A single lysine lies at the heart of this site, reached by two of the binder's loops and flanked on its helix by leucines in one direction and glutamates in the other. It belongs to the target, an NTP pyrophosphohydrolase MazG putative catalytic core domain-containing protein, and the binder is a nanobody of 119 residues. All structures and binding effects described here are computed predictions, and none is an experimental measurement.

Target sequence: MDERQWETVRRLADWLAEGSTQSPEMQRVLQCLKLGEEAGEVAEAVIGALGQNPRKGFSHTWDDVADELCDVVISALVALVRIHPDPPAAFDAHLAKVARRAFPAGRPESRDQR

Starting nanobody: QVKLQESGGGLVQPGGSLRLSCASSVPIFRIFYVGWYRQAPGKQRELVAGILKSGLTLYADSVKGRFTISRDDAKNTVFLQMNSLTTEDTAVYYCNAVSQRGLLLTDYWGQGTQVTVSS

Folding the sequences together gives this model.
């Protein structure tokens, strides 16, 4: 994510905080816990995209699934900017840690030798 | 547009029990979070207990083991069972609901019900 995207996420977090009557501590708690609700929306969209909705069949498209995934990502980033003093650094460090675990043997990167 | 109506407050002796009710104008199973808060004179409003749509519950340390939050989706109501009450529990108790629509969390509050613990 670039600096502009991180600034947009921080502006969203500030806007949500201004609209809340909860204490800062409770805002952090609820912001994190709503990810469970949004994961359920992803699941519902997947079921709908597979035509498995009990009432509606094909109630969703895979574009709807992508939209729900974006909502999860945005909500997670809003939560991260509320709880961590340097969210871009925290994300980059954690991504590097995950990559080291996934690719420990120096697995060849996909390269296009043009 | 969530409207909340509290009931069940009143005067009770120390060691006694009360059950507060929060009736909702919309189905409780659609509400992300419902909480009970209290405000004693000269103090800030504080969390007492909360319950999520998932059924997960939260409690302030001062009420753990004495208070129980629950909900009844059929009655469209959230309850706060308050046992072993002390004078420190005297406050106006408010029901709060937080609805979720996309990224937005919107707060709704009831008018409050007085709880007085006095000998």
């Amino acid at each position: 994510m670039d600096e502009r995207q991180w600034e947009t996420v921080r502006r969203l977090a500030d806007w949500l905080a201004e609209g809340s009557t909860q204490s800062p501590e409770m805002q952090r708690v609820l912001q994190c816990l709503k990810l469970g609700e949004e994961a359920g929306e992803v699941a519902e969209a997947v079921i709908g995209a597979l035509g498995q909705n009990p009432r509606k069949g094909f109630s969703h498209t895979w574009d709807d699934v992508a939209d729900e995934l974006c909502d999860v990502v945005i909500s997670a980033l809003v939560a991260l900017v509320r709880i961590h003093p340097d969210p871009p650094a925290a994300f980059d460090a954690h991504l590097a840690k995950v990559a080291r675990r996934a690719f420990p043997a120096g697995r060849p990167e996909s390269r296009d030798q043009r | 547009q969530v409207k909340l109506q509290e009931s069940g407050g009143g005067l009770v002796q120390p060691g006694g029990s009360l059950r507060l009710s929060c009736a909702s104008s919309v189905p409780i199973f659609r509400i992300f979070y419902v909480g009970w808060y209290r405000q004693a004179p000269g103090k800030q409003r504080e969390l007492v207990a909360g319950i999520l749509k998932s059924g997960l519950t939260l409690y302030a340390d001062s009420v753990k083991g004495r208070f129980t939050i629950s909900r009844d989706d059929a009655k469209n109501t959230v309850f706060l069972q308050m046992n072993s009450l002390t004078t420190e529990d005297t406050a106006v108790y408010y029901c709060n609901a937080v609805s979720q629509r996309g990224l937005l969390l919107t707060d709704y509050w009831g008018q409050g019900t007085q709880v007085t613990v006095s000998s």

Residues are numbered sequentially along each chain, without an antibody numbering scheme. The lysine is target Lys34, and binder Gln100, Gly102, Leu103 and Leu105 of CDR3 gather around it. Binder Phe32 and Tyr33 of CDR1, with Leu52, Lys53 and Leu56 of CDR2, cover the helical surface from target Met26 to Glu37. A target loop carrying Thr21 and Gln22 meets the far end of CDR3 and part of the framework. Each trial makes one edit to the current lead, which at first is the starting nanobody.

Tyr33→Leu is likely a setback for predicted binding. In CDR1, the tyrosine rests against both Met26 and Leu30 of the target, whereas leucine keeps only Leu30. The shorter side chain is still hydrophobic, but it seems to lack the reach to cover both, and the tyrosine stays.

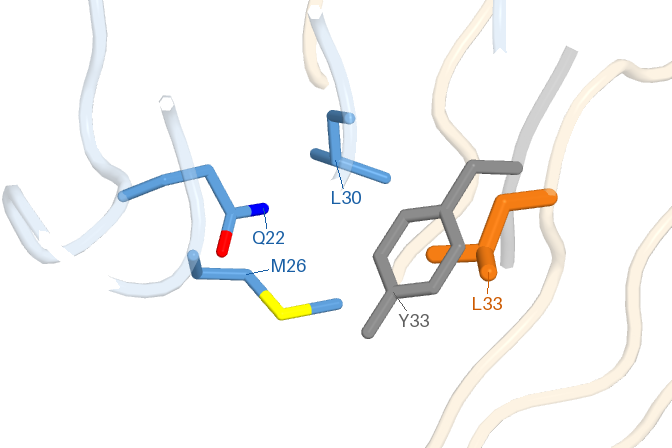
Tyr33→Leu is shown with the old side chain in gray, the new one in orange, and target Gln22, Met26 and Leu30 in blue. Throughout, dashed lines are the polar contacts of just the one model drawn; the discussion ignores those that don't recur across predictions.

For Phe32→Pro, predicted affinity shows a steep decline from the current lead. The CDR1 phenylalanine lies across target Leu30, Leu33, Lys34 and Glu37, which neighbor one another on successive helical turns. With proline, no reliable bound arrangement emerges. Proline removes the aromatic surface and also restricts the backbone, and either could be responsible.

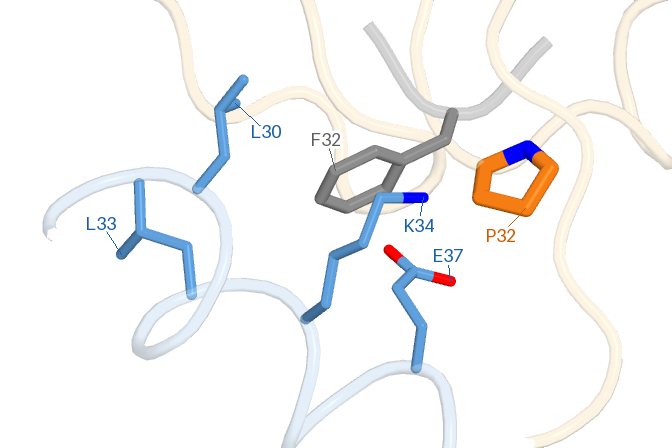
Phe32→Pro is shown beside target Leu30, Leu33, Lys34 and Glu37.

Phe32→Ile on the binder sends modelled binding far below that of the current lead. The variant cannot be placed on the target with confidence, so its contacts are unknown. Since isoleucine is thoroughly nonpolar, hydrophobicity alone appears insufficient: a compact, branched side chain is probably a poor substitute for a broad, flat ring.

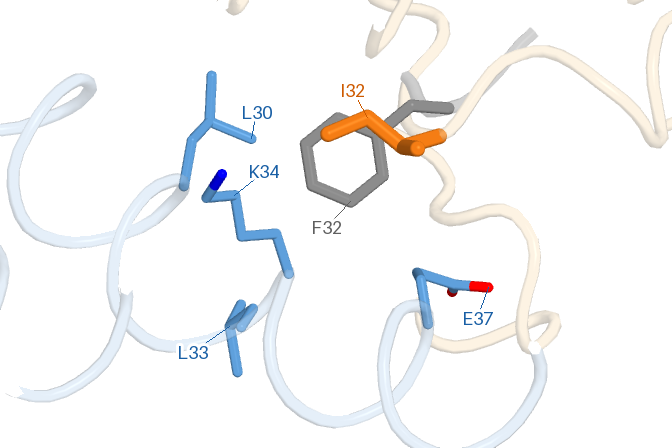
Phe32→Ile appears with target Leu30, Leu33, Lys34 and Glu37.

As for Phe32→Asn, the binder is predicted to end up binding much worse. Again there is no trustworthy structure to inspect. Asparagine has a planar group, but it is small and polar, and would be expected to shield the target's leucines poorly. Phe32 is retained.

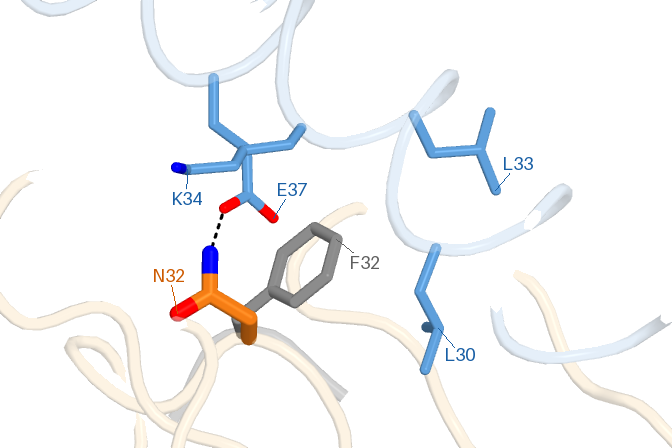
Target Leu30, Leu33, Lys34 and Glu37 are drawn around Phe32→Asn.

Leu105→Ile is likely a step backward in computed binding. Both isomers sit against target Lys34 from CDR3, so the local contact does not explain the loss. Elsewhere, binder Asp107 loses its hydrogen bond to target Gln22. Moving the branch point next to the backbone may disturb this stretch of the loop, and the edit is dropped.

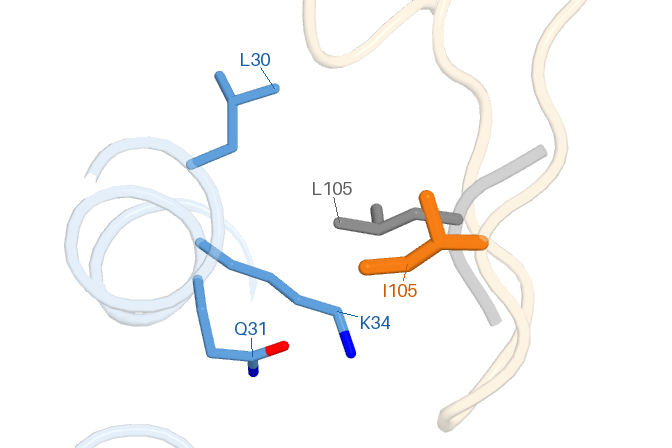
Leu105→Ile is shown with target Leu30, Gln31 and Lys34.

With Tyr33→Arg, expected affinity falls sharply from the current lead. The tyrosine's contacts with target Met26 and Leu30 give way to a complex too uncertain to interpret. Arginine has ample length, but its charged tip is costly to withdraw from water, and these two nonpolar partners presumably offer little in return.

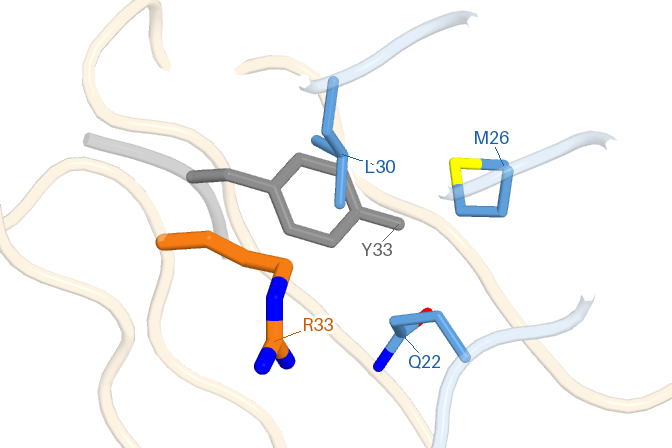
Tyr33→Arg is shown near target Gln22, Met26 and Leu30.

Asp107→Gly on the binder brings predicted binding down relative to the current lead. This CDR3 aspartate nestles against target Thr21 and forms hydrogen bonds with its backbone, its side chain and neighboring Gln22. Glycine only grazes Thr21. Loss of that polar network is the probable cost, perhaps compounded by a more flexible loop.

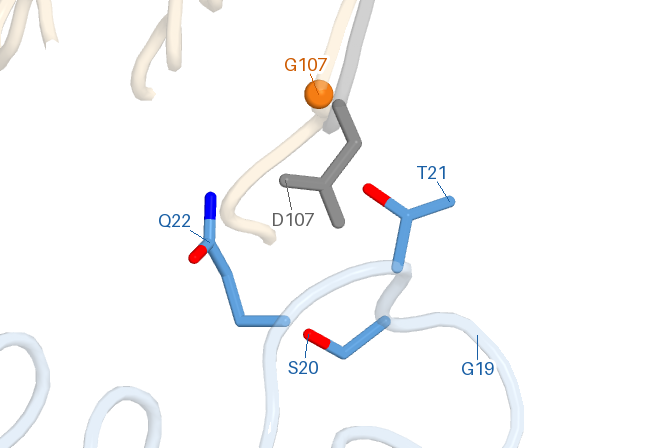
Asp107→Gly appears beside target Gly19, Ser20, Thr21 and Gln22.

As for Lys53→Asp, the binder comes out binding worse in the model. The CDR2 lysine lies along target Glu37 and forms a salt bridge with it, while aspartate puts a negative charge near the same carboxylate. Exchanging attraction for repulsion apparently outweighs a new contact between binder Leu104 and target Leu16, and Lys53 stays.

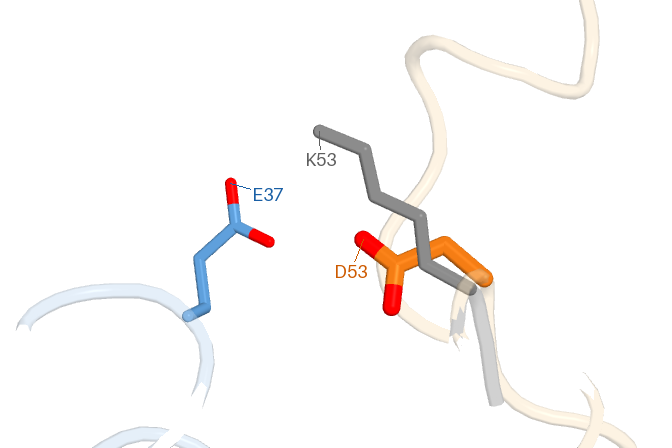
Lys53→Asp is shown with target Glu37.

Asp107→Thr is a predicted setback. Threonine can form hydrogen bonds in principle, yet here it merely brushes target Ser20, Thr21 and Gln22, reproducing none of the aspartate's bonds. Taken with the glycine trial, this suggests that the target loop favors the geometry and accepting capacity of a carboxylate.

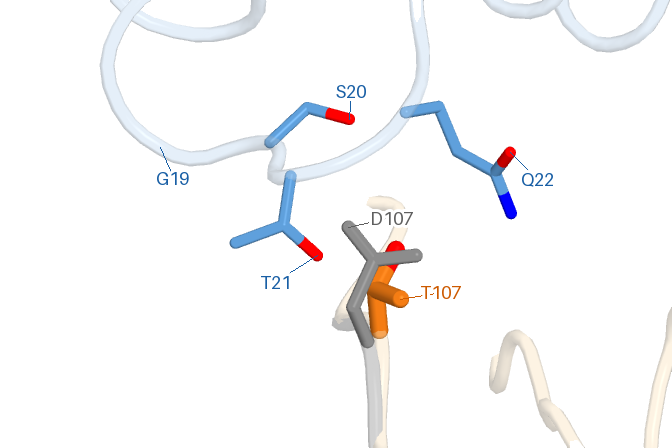
Target Gly19, Ser20, Thr21 and Gln22 are drawn with Asp107→Thr.

For Phe32→Asp, the affinity prediction is a large decline from the current lead, and no dependable binding geometry is found. Aspartate withdraws the ring from target Leu30 and Leu33 and could bring a like charge toward Glu37. Neutral replacements also fare very badly, however, so the missing ring is the simpler explanation.

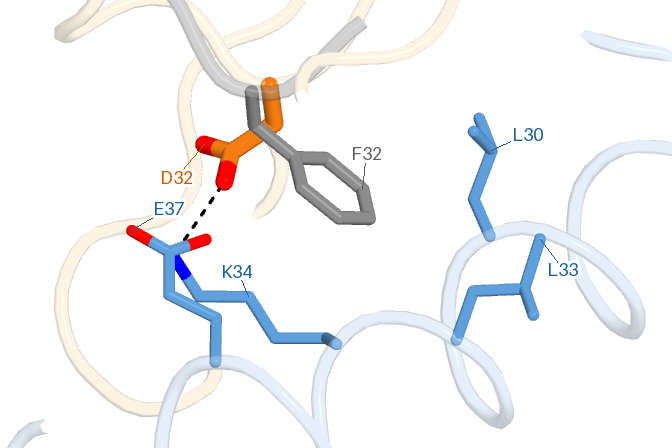
Phe32→Asp is shown among target Leu30, Leu33, Lys34 and Glu37.

Gln100→Arg on the binder raises predicted binding above the current lead. The CDR3 glutamine leans on target Lys34 and forms a hydrogen bond with Glu38. Arginine keeps the lysine contact and makes salt bridges with Glu37, Glu38 and Glu41, while binder Leu103 gains contact with target Asp71. The broad, positive guanidinium group seems well matched to a cluster of carboxylates. The edit is carried forward.

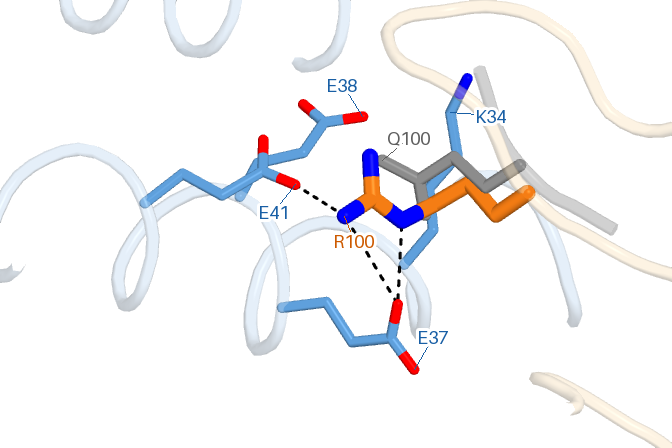
Gln100→Arg appears with target Lys34, Glu37, Glu38 and Glu41.

As for Leu103→Met, the binder is expected to bind about as well as before. This CDR3 leucine contacts target Asp71, Ile74 and Ser75. Methionine keeps Ile74 and exchanges the others for Leu12, and the backbone hydrogen bond to target Lys34 persists. The gains and losses plausibly cancel, and the edit is not adopted.

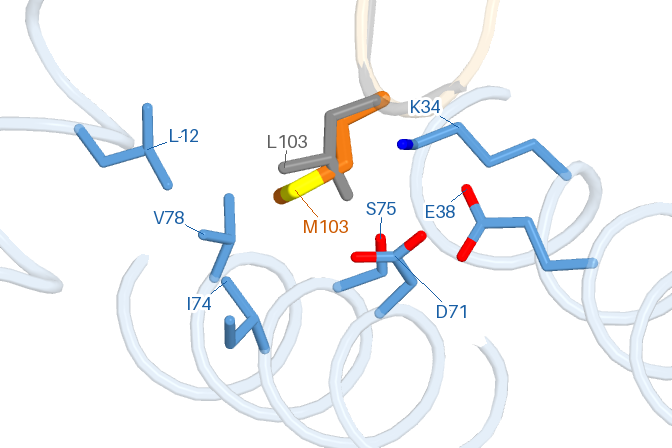
Leu103→Met is shown with target residues including Leu12, Lys34, Asp71, Ile74 and Ser75.

Tyr33→Leu, now tried alongside Arg100, is again likely a setback in modelled binding. Leucine makes only glancing contact with target Met26 and Leu30, where tyrosine fits closely. Binder Leu56 also loses target Leu33, and binder Leu103 loses target Ser75, hinting that the ring helps seat the wider interface.

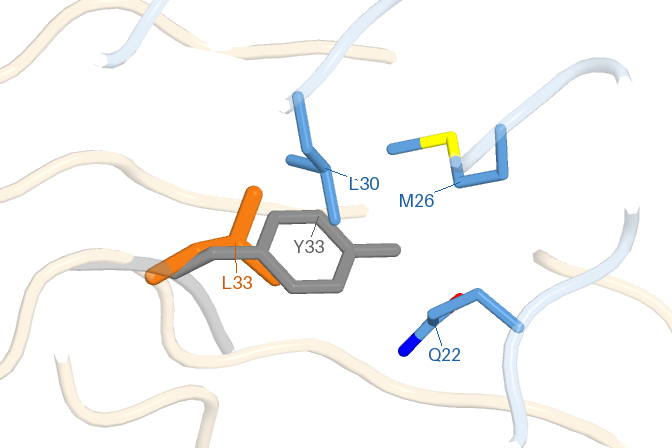
Tyr33→Leu is drawn beside target Gln22, Met26 and Leu30.

For Leu103→Lys, computed affinity declines from the current lead. Lysine preserves the backbone hydrogen bond to target Lys34 and the packing against Asp71 and Ile74, loses Ser75, and adds a salt bridge to Asp71. An ion pair need not be a net gain: next to nonpolar Ile74, stripping water from the charge may cost more than the pairing returns.

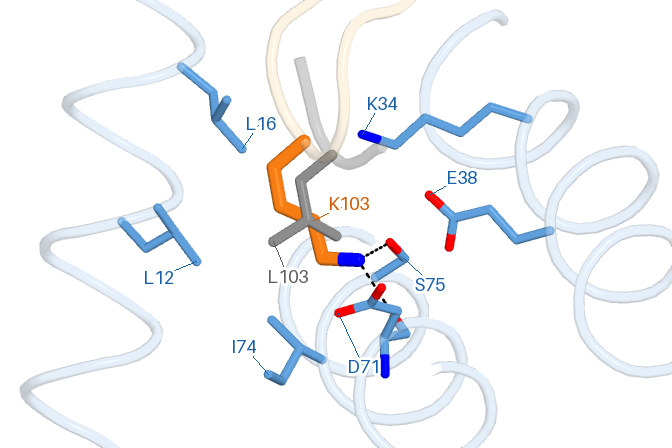
Leu103→Lys appears with target residues including Lys34, Asp71, Ile74 and Ser75.

Phe32→Ser on the binder drives predicted binding far down from the current lead. No credible model of the complex results, and serine is presumably much too small to span target Leu30, Leu33, Lys34 and Glu37. Even with the salt bridges of Arg100 available, the design seems to depend on the phenylalanine.

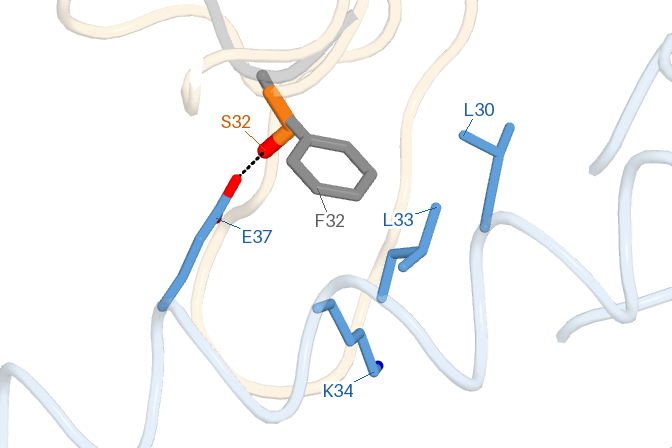
Phe32→Ser is shown next to target Leu30, Leu33, Lys34 and Glu37.

As for Gly102→Arg, the binder ends up with better predicted binding. In the current lead, this CDR3 glycine scarcely meets target Lys34 and Glu38. Arginine reaches target Asp71 and forms a salt bridge, although binder Leu103 loses its contact with target Ser75. Unlike lysine at 103, this edit adds a charge without giving up a hydrophobic side chain, which may explain the difference. Arg102 joins Arg100 in the current lead.

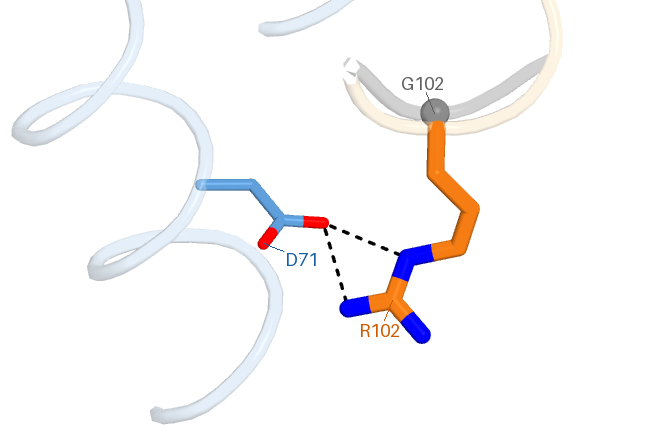
Gly102→Arg is shown with target Asp71.

Leu103→Ile is likely an improvement in computed binding. Isoleucine keeps the backbone hydrogen bond to target Lys34 and the contact with Asp71, but loses Ile74. Meanwhile, binder Arg100 settles against target Glu37 and Glu38 while giving up its salt bridge to Glu38. These mixed changes do not clearly explain the gain, though branching near the backbone may favor a useful CDR3 shape. The edit is kept.

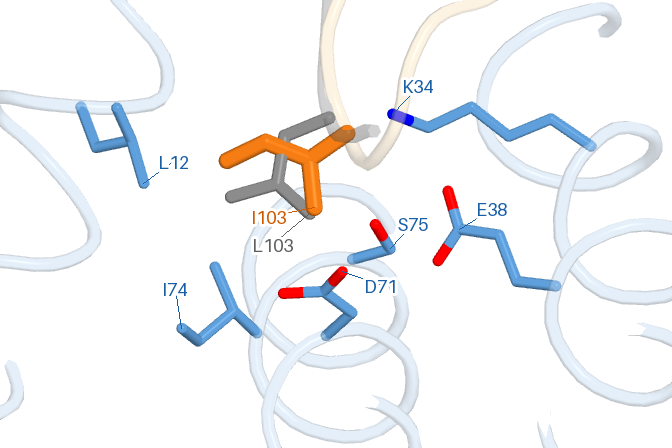
Leu103→Ile appears among target Leu12, Lys34, Glu38, Asp71, Ile74 and Ser75.

With Leu52→Tyr, predicted affinity drops steeply from the current lead. The CDR2 leucine makes a nonpolar contact with target Leu33, whereas the tyrosine variant has no well-defined position on the target. A larger, rigid ring may not fit here, but without a reliable structure, crowding remains a conjecture.

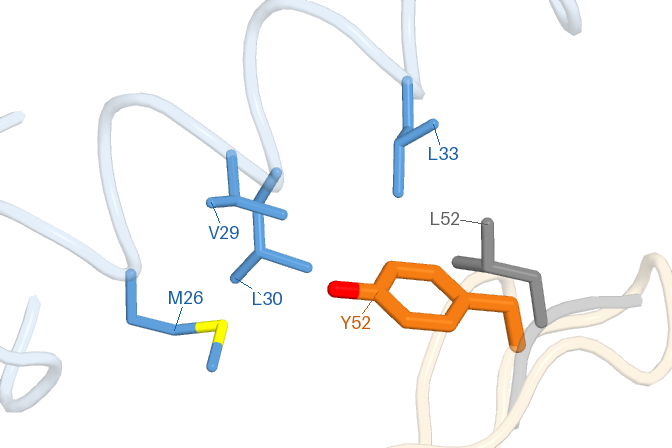
Leu52→Tyr is drawn with target Met26, Val29, Leu30 and Leu33.

Arg100→His on the binder lowers expected binding relative to the current lead. Histidine still lies against target Lys34, Glu37 and Glu38 and forms a hydrogen bond with Glu38, and binder Trp109 gains packing against target Thr21. The salt bridges to target Glu37 and Glu41 vanish, however. Shorter and mostly neutral, histidine probably shares glutamine's limitation at this acidic patch, and Arg100 stays.

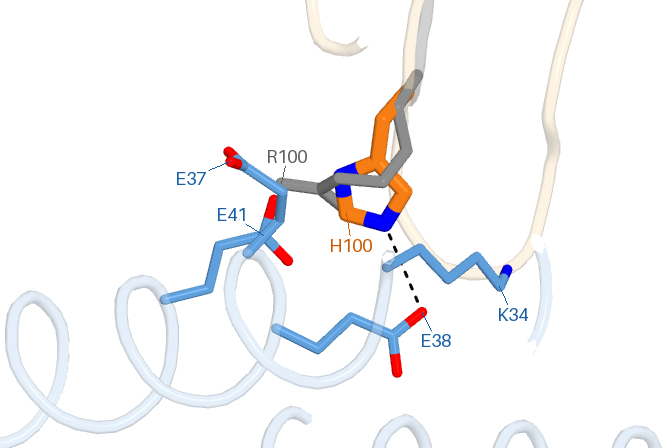
Arg100→His is shown beside target Lys34, Glu37, Glu38 and Glu41.

The best design overall combines Gln100→Arg, Gly102→Arg and Leu103→Ile, all in CDR3. It is predicted to bind far better than the starting nanobody, and its interface is modelled with confidence.

Final nanobody: QVKLQESGGGLVQPGGSLRLSCASSVPIFRIFYVGWYRQAPGKQRELVAGILKSGLTLYADSVKGRFTISRDDAKNTVFLQMNSLTTEDTAVYYCNAVSRRRILLTDYWGQGTQVTVSS

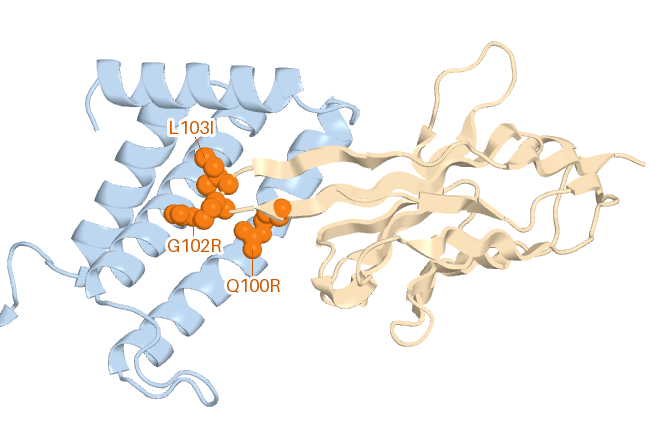
The whole final complex is shown with the target in pale blue, the binder in pale orange, and the side chains that differ from the start as orange spheres.

Against this target, the predictions favor closely fitted hydrophobic side chains over Met26, Leu30 and Leu33. On the binder, that means phenylalanine at 32, where every replacement tried brings a large loss, tyrosine at 33, and leucine in preference to the bulkier tyrosine at 52. They also favor positive charges facing the target's acidic residues: binder Lys53 toward Glu37, Arg100 toward Glu37 and Glu41, and Arg102 toward Asp71. The target's Thr21 and Gln22 are best served by aspartate at binder position 107. Around target Lys34, aliphatic shape matters, with isoleucine preferred at binder position 103, at least beside the two arginines, and leucine at 105.

The predictions argue against removing either aromatic ring at 32 or 33, placing an acid opposite target Glu37, or giving up the carboxylate at 107. Positive charge is also disfavored at 33 and 103, where it displaces nonpolar packing. It serves best where it can reach a target carboxylate while the binder's hydrophobic side chains stay in place.